# Redesigning an antibody Fv against a Streptomyces anti-anti-sigma factor

Target, an anti-anti-sigma factor from Streptomyces: MSLNSIELARQDRVAVVTLRHDIDLENGSEVTAAFQRARTESGTEATLLDLAELTFADSALLNLILLARAEHEQAQRPFVLCGPLHSAIQRLFEITGVIDILIVADTHEDGLRQLNKLLDG

Starting Fv, with heavy chain (HC) and light chain (LC) each numbered sequentially: VH: QVQLVQSGAEVKKPGASVKVSCKASGYTSTSDGTHWVRQAPGQGLEWMGYIFPSFGTVKYNEKFKGKATMTSDTSASTAYMELSSLRSDDTAVYYCARSLATDLVFAYWGQGTTVTVSS VL: DIVMTQSPSTLSASVGDRVTITCKASQSIDDDLAWYQQKPGKAPKLLISDASTLQSGVPSRFSGSGSGTEFTLTISSLQPDDFATYFCQQDETAPTTFGQGTKLEIK

In silico complex, binder last:
């Protein structure tokens, strides 16, 4: 279990949650807490979930991401994911069909651009 | 350990529909995806698609899109597959299956439901 | 879609024989290949995942090898219980696809 697997940071008006290395069922409460803190981070209006350094995930993480998306939607708070996704993560998203229901930007910077457009429009 | 029990054999006329059920029991993981696999008499195996109720996703093999409809009743731990506008070439054994993980390797299979379409 | 081609389609063998079934993928699937055994009137049974990982409860006379596009299932000493149809399956991408099957018959 990596010591820096889950990070919450702020970039301007965007809360950035970064997931690294292997994230599975054992990380569930920590991931949930990070999404909750991001959604309510003072001075921010959107959340970017950065998956570029995520190397393994399971169905528990997928469920938490989908729940976070639903909670952000209910709060009318933009929520975007970004890669570039490692091949294992890309395959997991494709095989389960979640790639078709999540907004996944190609890069961190592209994710920020998409979020800023949503906030400015 | 997951056990999958399917509904019994069906004999149908062309043009009818049929709904096959697949009840899961035993130890369950966080994944609740159910896949459907068809086997026509004397033929190989064909993946028809899946339903993942927890993710809210359904995916059909393009070959069966419009023919098959996959649904679930999470409270009953039961997945369903409905075949519409049945034709004689829909005669097959239909299996439900589950993987140990969120992949496409099927460690658990139902016993199969034979659907026979004849006039 | 990734096409899986098995050979031979039918294999006749005697108890005690060493048999080999080959599966070829139309493009690289790394080691994302599974083998199943199916007896008449029964559901398929998973034997091997990830090209070579033997499933719990499967006799050690079964083995799998290969990577990329060519894979083999080997039964080192054929037993009466092994007469069945065998399928390979790629799980690299959706739609997952199966080989057409190899029927192993008693000679």
């Amino acid at each position: 279990m990596s010591l820096n697997s889950i990070e919450l940071a702020r970039q301007d008006r965007v809360a950035v949650v970064t997931l690294r290395h292997d994230i599975d069922l054992e990380n569930g409460s920590e991931v949930t807490a990070a999404f909750q803190r991001a959604r309510t981070e003072s001075g921010t209006e959107a959340t970017l979930l950065d998956l570029a350094e995520l190397t393994f995930a399971d169905s528990a993480l997928l469920n938490l991401i989908l729940l976070a998306r639903a909670e952000h939607e209910q709060a009318q708070r933009p929520f975007v994911l970004c890669g570039p996704l490692h091949s294992a993560i890309q395959r997991l998203f494709e095989i389960t069909g979640v790639i078709d229901i999540l907004i996944v930007a190609d890069t961190h910077e592209d994710g920020l651009r998409q979020l800023n457009k949503l906030l400015d429009g | 350990q997951v056990q999958l029990v399917q509904s019994g054999a069906e004999v149908k006329k062309p043009g009818a529909s049929v709904k096959v059920s697949c009840k899961a029991s035993g130890y369950t993981s966080t994944s609740d995806g159910t896949h459907w696999v068809r086997q026509a008499p004397g033929q190989g195996l064909e993946w028809m698609g899946y339903i993942f109720p927890s993710f809210g996703t359904v995916k059909y093999n393009e070959k069966f899109k419009g023919k098959a409809t996959m649904t679930s009743d999470t409270s009953a731990s039961t997945a369903y597959m409905e075949l519409s506008s049945l034709r004689s070439d829909d005669t097959a054994v239909y299996y439900c299956a589950r993987s140990l993980a969120t992949d496409l390797v099927f460690a658990y299979w139902g016993q199969g439901t034979t659907v026979t379409v004849s006039s | 879609d990734i096409v899986m081609t098995q050979s031979p389609s039918t294999l006749s063998a005697s108890v005690g024989d060493r048999v080999t079934i080959t599966c070829k993928a139309s493009q690289s699937i790394d080691d994302d290949l599974a083998w199943y055994q199916q007896k008449p009137g029964k559901a398929p049974k998973l034997l091997i995942s990830d090209a070579s990982t033997l499933q719990s409860g499967v006799p050690s006379r079964f083995s799998g090898s290969g990577s990329g596009t060519e894979f083999t299932l080997t039964i080192s000493s054929l037993q009466p219980d092994d007469f069945a149809t065998y399928f390979c399956q790629q799980d690299e991408t959706a739609p997952t696809t199966f080989g057409q099957g190899t029927k192993l018959e008693i000679k």

Every structure and every effect on binding described here comes from computation, and none from experiment.

## Step 1: Tyrosine in place of HC Asp103

With tyrosine in place of HC Asp103, in CDR-H3, predicted binding is reduced. The aspartate only grazes target Ile95, and the tyrosine cannot be placed reliably. The ring may be hard to accommodate, but the contacts do not establish a cause. The starting Fv remains the working design.

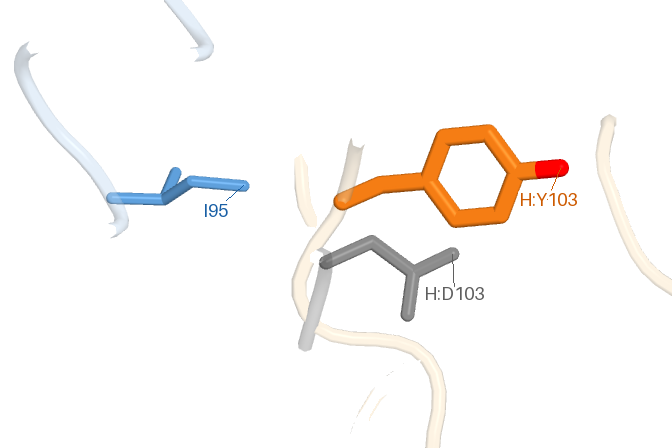
HC Asp103 (old side chain, gray) and its tyrosine replacement (new side chain, orange) are shown with target Ile95 (blue). Throughout, dashed lines are the polar contacts of just the one model drawn; only those that persist from model to model count as bonds in the text.

## Step 2: Phenylalanine in place of LC Asp32

Phenylalanine in place of LC Asp32, in CDR-L1, brings a large predicted gain. The aspartate forms a salt bridge with target Arg91, whereas the ring lies against that arginine. The backbone of LC Glu92 also gains a hydrogen bond to target Arg91, while HC Thr102 loses its contact with target Thr96.

Arginine offers a flat guanidinium group and a hydrocarbon stem as well as a charge. An aromatic ring can cover these without the cost of stripping water from a carboxylate, which may explain the gain. LC Phe32 joins the working design.

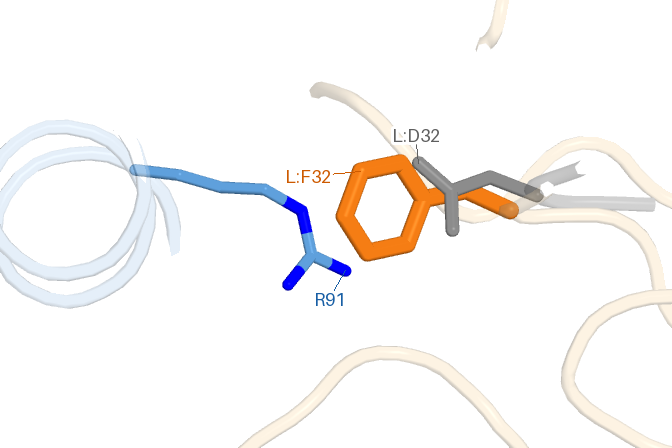
Phenylalanine in place of LC Asp32 is shown with target Arg91.

## Step 3: Leucine in place of HC Ser99

The variant with leucine in place of HC Ser99, in CDR-H3, scores far below the working design. The serine has no lasting contact with the target, and the leucine's position is uncertain, so the contacts leave the loss unexplained. One possibility is that extra bulk disturbs the base of the loop. Serine stays.

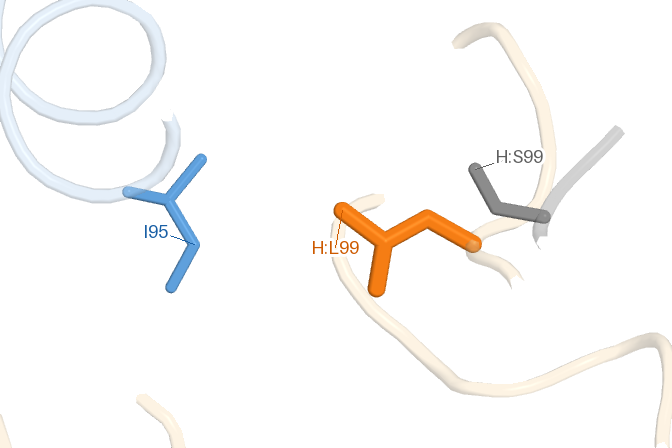
Leucine in place of HC Ser99 is shown with target Ile95.

## Step 4: Valine in place of LC Ala94

Valine in place of LC Ala94, in CDR-L3, is expected to help. Alanine makes no consistent contact, while valine just reaches target Glu94 and Ile95. Elsewhere, HC Lys59 gains a salt bridge with target Asp100. Since the valine's own contacts are so light, part of the benefit may come from a small shift in how the Fv sits. LC Val94 is carried forward alongside LC Phe32.

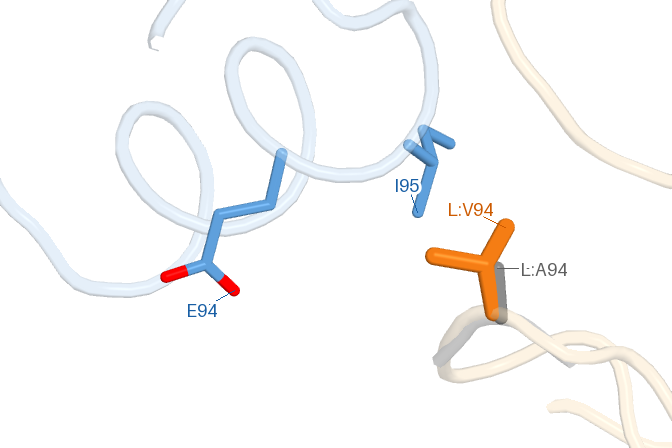
Valine in place of LC Ala94 is shown with target Glu94 and Ile95.

## Step 5: Valine in place of HC Ala101

Valine in place of HC Ala101, in CDR-H3, leaves predicted binding essentially unchanged. Neither residue engages the target steadily, so the added methyl groups seem to have no target surface to cover. The working design keeps alanine.

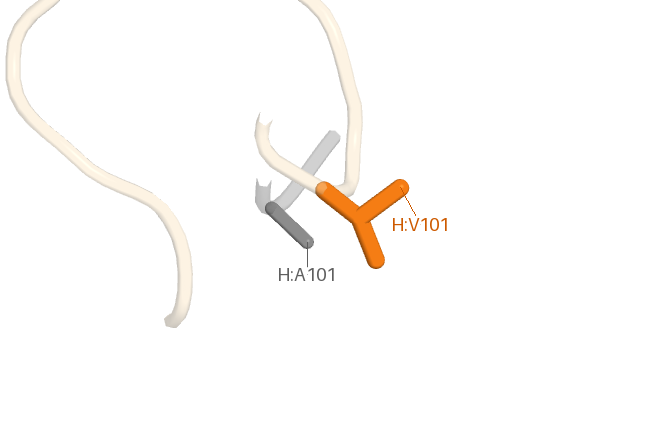
Valine in place of HC Ala101 is shown, with no target residue near enough to draw.

## Step 6: Phenylalanine in place of LC Thr96

With phenylalanine in place of LC Thr96, in CDR-L3, the Fv is predicted to bind much more weakly. Neither side chain holds a contact with the target, and the differences appear on the other chain: HC Phe55 loses target Asn63, and HC Ala101 comes against target Ser59. This part of CDR-L3 usually lies where the two chains meet, so a large ring might displace the HC loops. Threonine is retained.

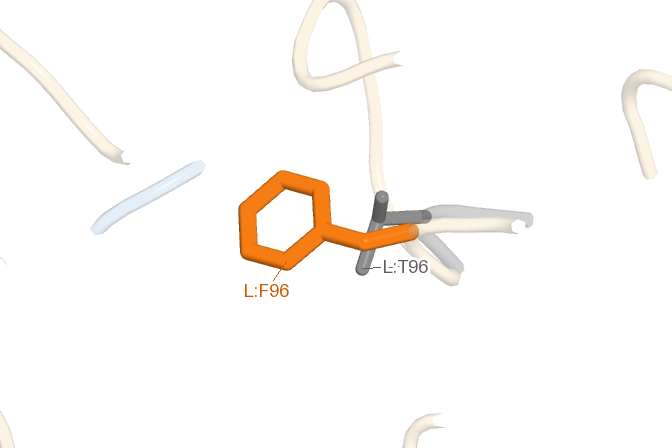
Phenylalanine in place of LC Thr96 is shown, with no target residue within drawing range.

## Step 7: Isoleucine in place of HC Thr57

Isoleucine in place of HC Thr57, in CDR-H2, gives a large predicted loss. Threonine hydrogen-bonds to the backbone of target Thr96 and rests against target Gly97 and Val98. Isoleucine keeps that packing and reaches target Ile101, but has no hydroxyl for the hydrogen bond. The salt bridge from HC Lys59 to target Asp100 also disappears. Extra nonpolar contact apparently cannot repay these polar losses, and threonine stays.

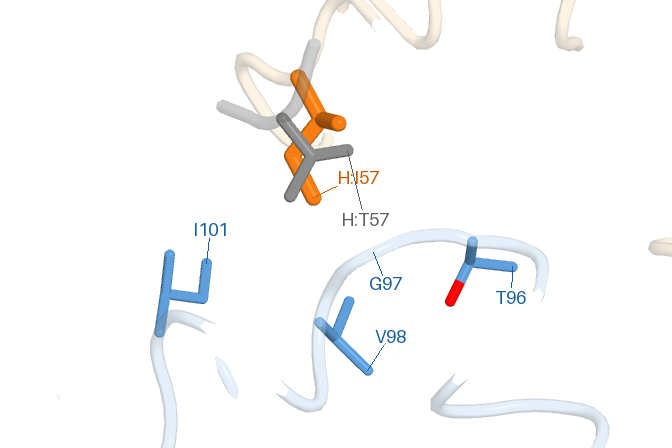
Isoleucine in place of HC Thr57 is shown with target Thr96, Gly97, Val98 and Ile101.

## Step 8: Glutamate in place of LC Phe32

Glutamate in place of LC Phe32 is expected to hurt considerably. Ring packing against target Arg91 gives way to a salt bridge. LC Val94 settles onto target Ile95, and HC Phe55 loses target Asn63. Despite its longer reach, glutamate seems to share aspartate's drawback: pairing with the arginine's charge is worth less here than covering its surface. Phenylalanine remains.

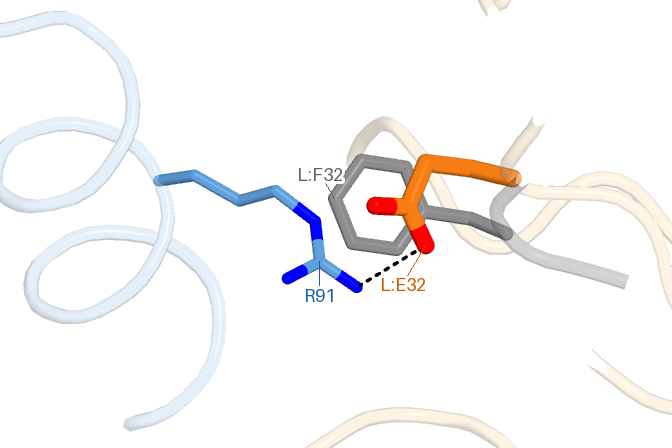
Glutamate in place of LC Phe32 is shown with target Arg91.

## Step 9: Glutamine in place of HC Asp103

Glutamine in place of HC Asp103 scores about level with the working design. Like aspartate it brushes target Ile95, and it also lightly touches target Arg91. HC Ser31 gains a hydrogen bond to target Asn63 and LC Val94 closes against target Ile95, with no net predicted benefit. The negative charge appears dispensable, since a flexible neutral amide is tolerated, although tyrosine in the starting Fv is not. Aspartate is kept.

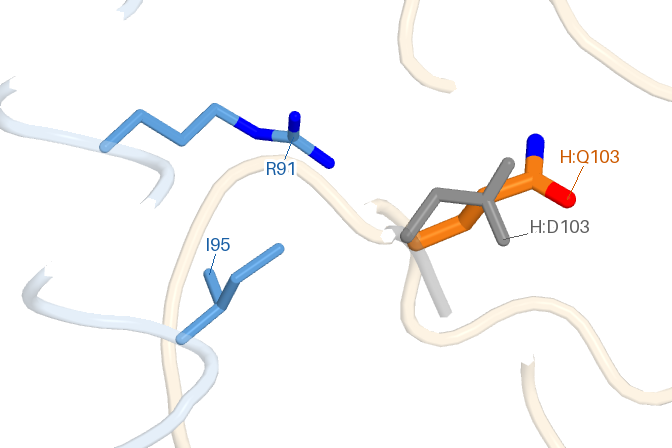
Glutamine in place of HC Asp103 is shown with target Arg91 and Ile95.

## Step 10: Glutamine in place of HC Thr30

With glutamine in place of HC Thr30, in CDR-H1, predicted binding is about the same. This threonine hydrogen-bonds to target Ser59 in the starting Fv but only skims it in the working design. Glutamine makes no lasting contact, so there is probably little to lose. The replacement is not adopted.

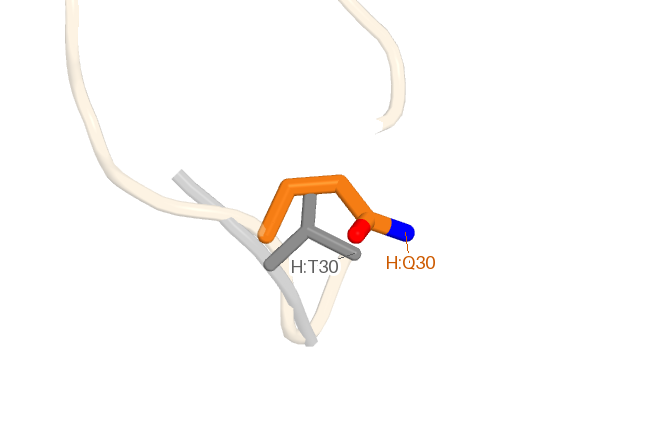
Glutamine in place of HC Thr30 is shown, with no target residue close enough to appear.

## Step 11: Aspartate in place of LC Phe32

Aspartate in place of LC Phe32 restores the starting residue, and predicted binding is sharply reduced. The salt bridge with target Arg91 returns at the expense of ring packing, and closer contact between LC Val94 and target Ile95 does not compensate. The preference seen in step 2 therefore holds with LC Val94 present, and phenylalanine stays.

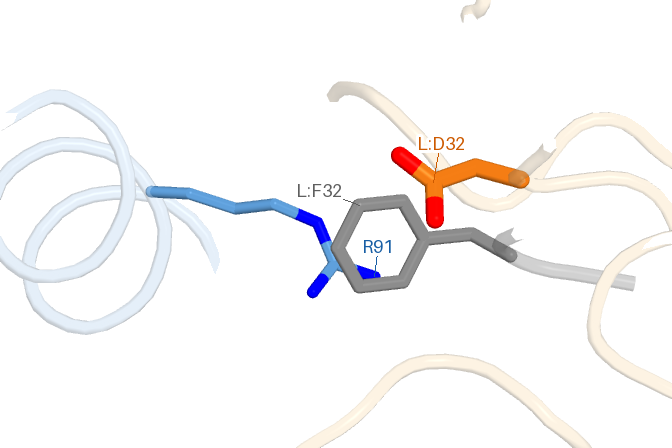
Aspartate in place of LC Phe32 is shown with target Arg91.

## Step 12: Tyrosine in place of LC Phe32

Tyrosine in place of LC Phe32 is expected neither to help nor to hurt. Both rings lie against target Arg91. Elsewhere, LC Val94 gains packing with target Ile95 and HC Thr57 loses it with target Val98. With both aromatics scoring alike and both acids far lower, the ring appears to be the useful feature. The working design retains phenylalanine.

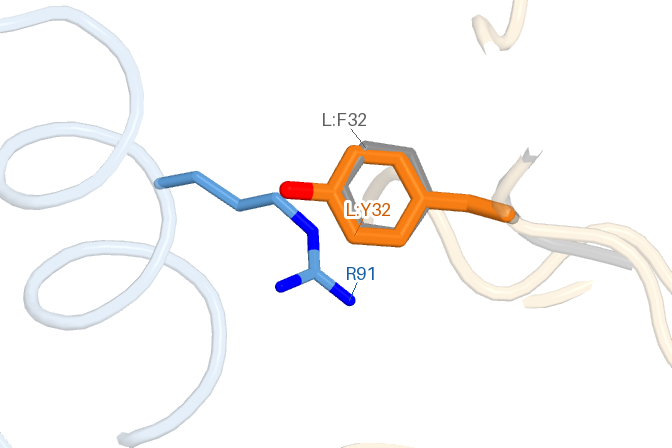
Tyrosine in place of LC Phe32 is shown with target Arg91.

## Step 13: Phenylalanine in place of HC Leu104

Phenylalanine in place of HC Leu104, in CDR-H3, scores far below the working design. Both side chains press against target Ile95, and LC Val94 now does too, so the contacts do not account for the loss. A rigid, wider ring may fit this space less well than branched leucine, which is kept.

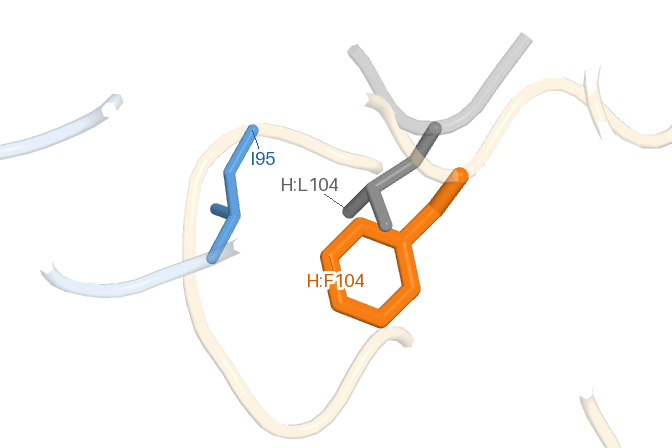
Phenylalanine in place of HC Leu104 is shown with target Ile95.

## Step 14: Valine in place of HC Phe55

With valine in place of HC Phe55, in CDR-H2, the Fv is predicted to bind far more weakly. The ring spans target Ser59, Leu62, Asn63, Leu66, Thr96 and Val98, of which valine reaches only Leu62, Leu66 and Val98. HC Thr57 also loses target Val98.

New hydrogen bonds join the HC Ser54 backbone to target Asn63, and HC Thr102 to the backbone of target Ser59. They seem a poor exchange for broad coverage of a partly hydrophobic patch. Phenylalanine remains.

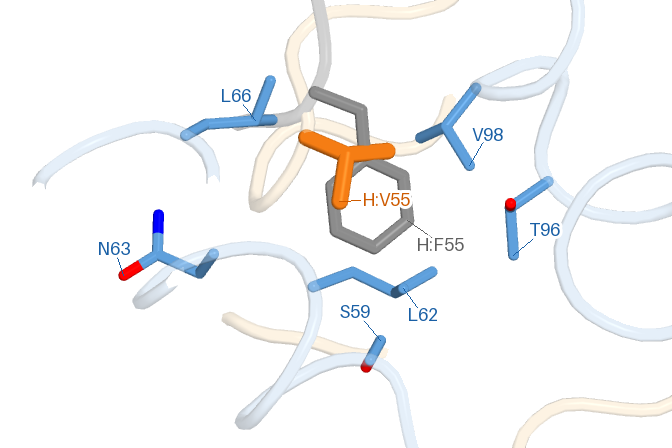
Valine in place of HC Phe55 is shown with target Ser59, Leu62, Asn63, Leu66, Thr96 and Val98.

## Step 15: Tryptophan in place of LC Thr93

Tryptophan in place of LC Thr93, in CDR-L3, yields no clear predicted gain or loss. Threonine grazes target Ile95, whereas the indole lies against target Arg91 and Glu94. The cost of shielding these charged residues from water may offset the added packing. Threonine stays.

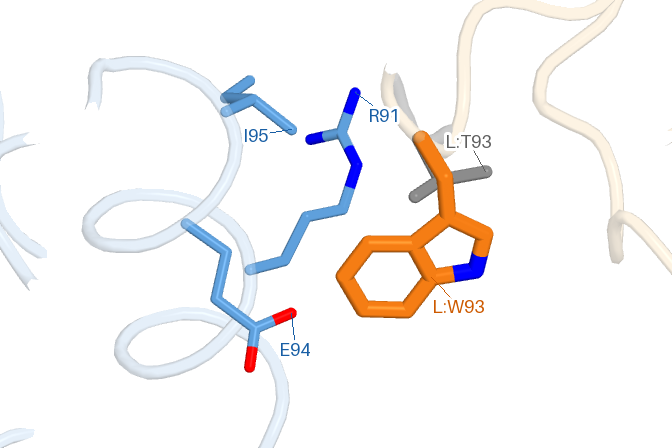
Tryptophan in place of LC Thr93 is shown with target Arg91, Glu94 and Ile95.

## The final design: LC Phe32 with LC Val94

The best design carries phenylalanine in place of LC Asp32 and valine in place of LC Ala94. It is predicted to bind far more tightly than the starting Fv, and its interface is modelled with confidence.

Final sequences: VH: QVQLVQSGAEVKKPGASVKVSCKASGYTSTSDGTHWVRQAPGQGLEWMGYIFPSFGTVKYNEKFKGKATMTSDTSASTAYMELSSLRSDDTAVYYCARSLATDLVFAYWGQGTTVTVSS VL: DIVMTQSPSTLSASVGDRVTITCKASQSIDDFLAWYQQKPGKAPKLLISDASTLQSGVPSRFSGSGSGTEFTLTISSLQPDDFATYFCQQDETVPTTFGQGTKLEIK

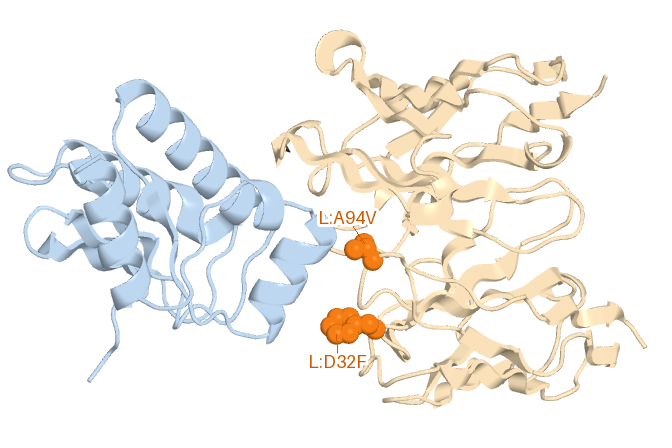
The final complex is shown with the target pale blue, the Fv pale orange, and the side chains of LC Phe32 and Val94 as orange spheres.

## What this target wants from a binder

In CDR-H2, the predictions favor broad packing beside precise polar contacts. HC Phe55 supplies a large ring for the patch around target Leu62, Leu66 and Val98, and HC Thr57 a hydroxyl for the backbone of target Thr96. HC Tyr50 hydrogen-bonds to the target backbone from Ile95 to Gly97, and HC Lys59 pairs with target Asp100, though neither is tested by replacement.

At target Arg91, they favor phenylalanine or tyrosine at LC position 32, accompanied by backbone hydrogen bonds from LC Asp91 and Glu92. Around target Ile95, they favor moderately sized aliphatic side chains, HC Leu104 and LC Val94.

The predictions argue against an acid at LC position 32, shrinking HC Phe55, or removing the hydroxyl of HC Thr57. They also disfavor leucine at HC position 99 and aromatic rings at HC positions 103 and 104 or LC position 96. A new contact or salt bridge alone does not ensure a predicted gain, and a residue with no steady target contact may still need to stay small.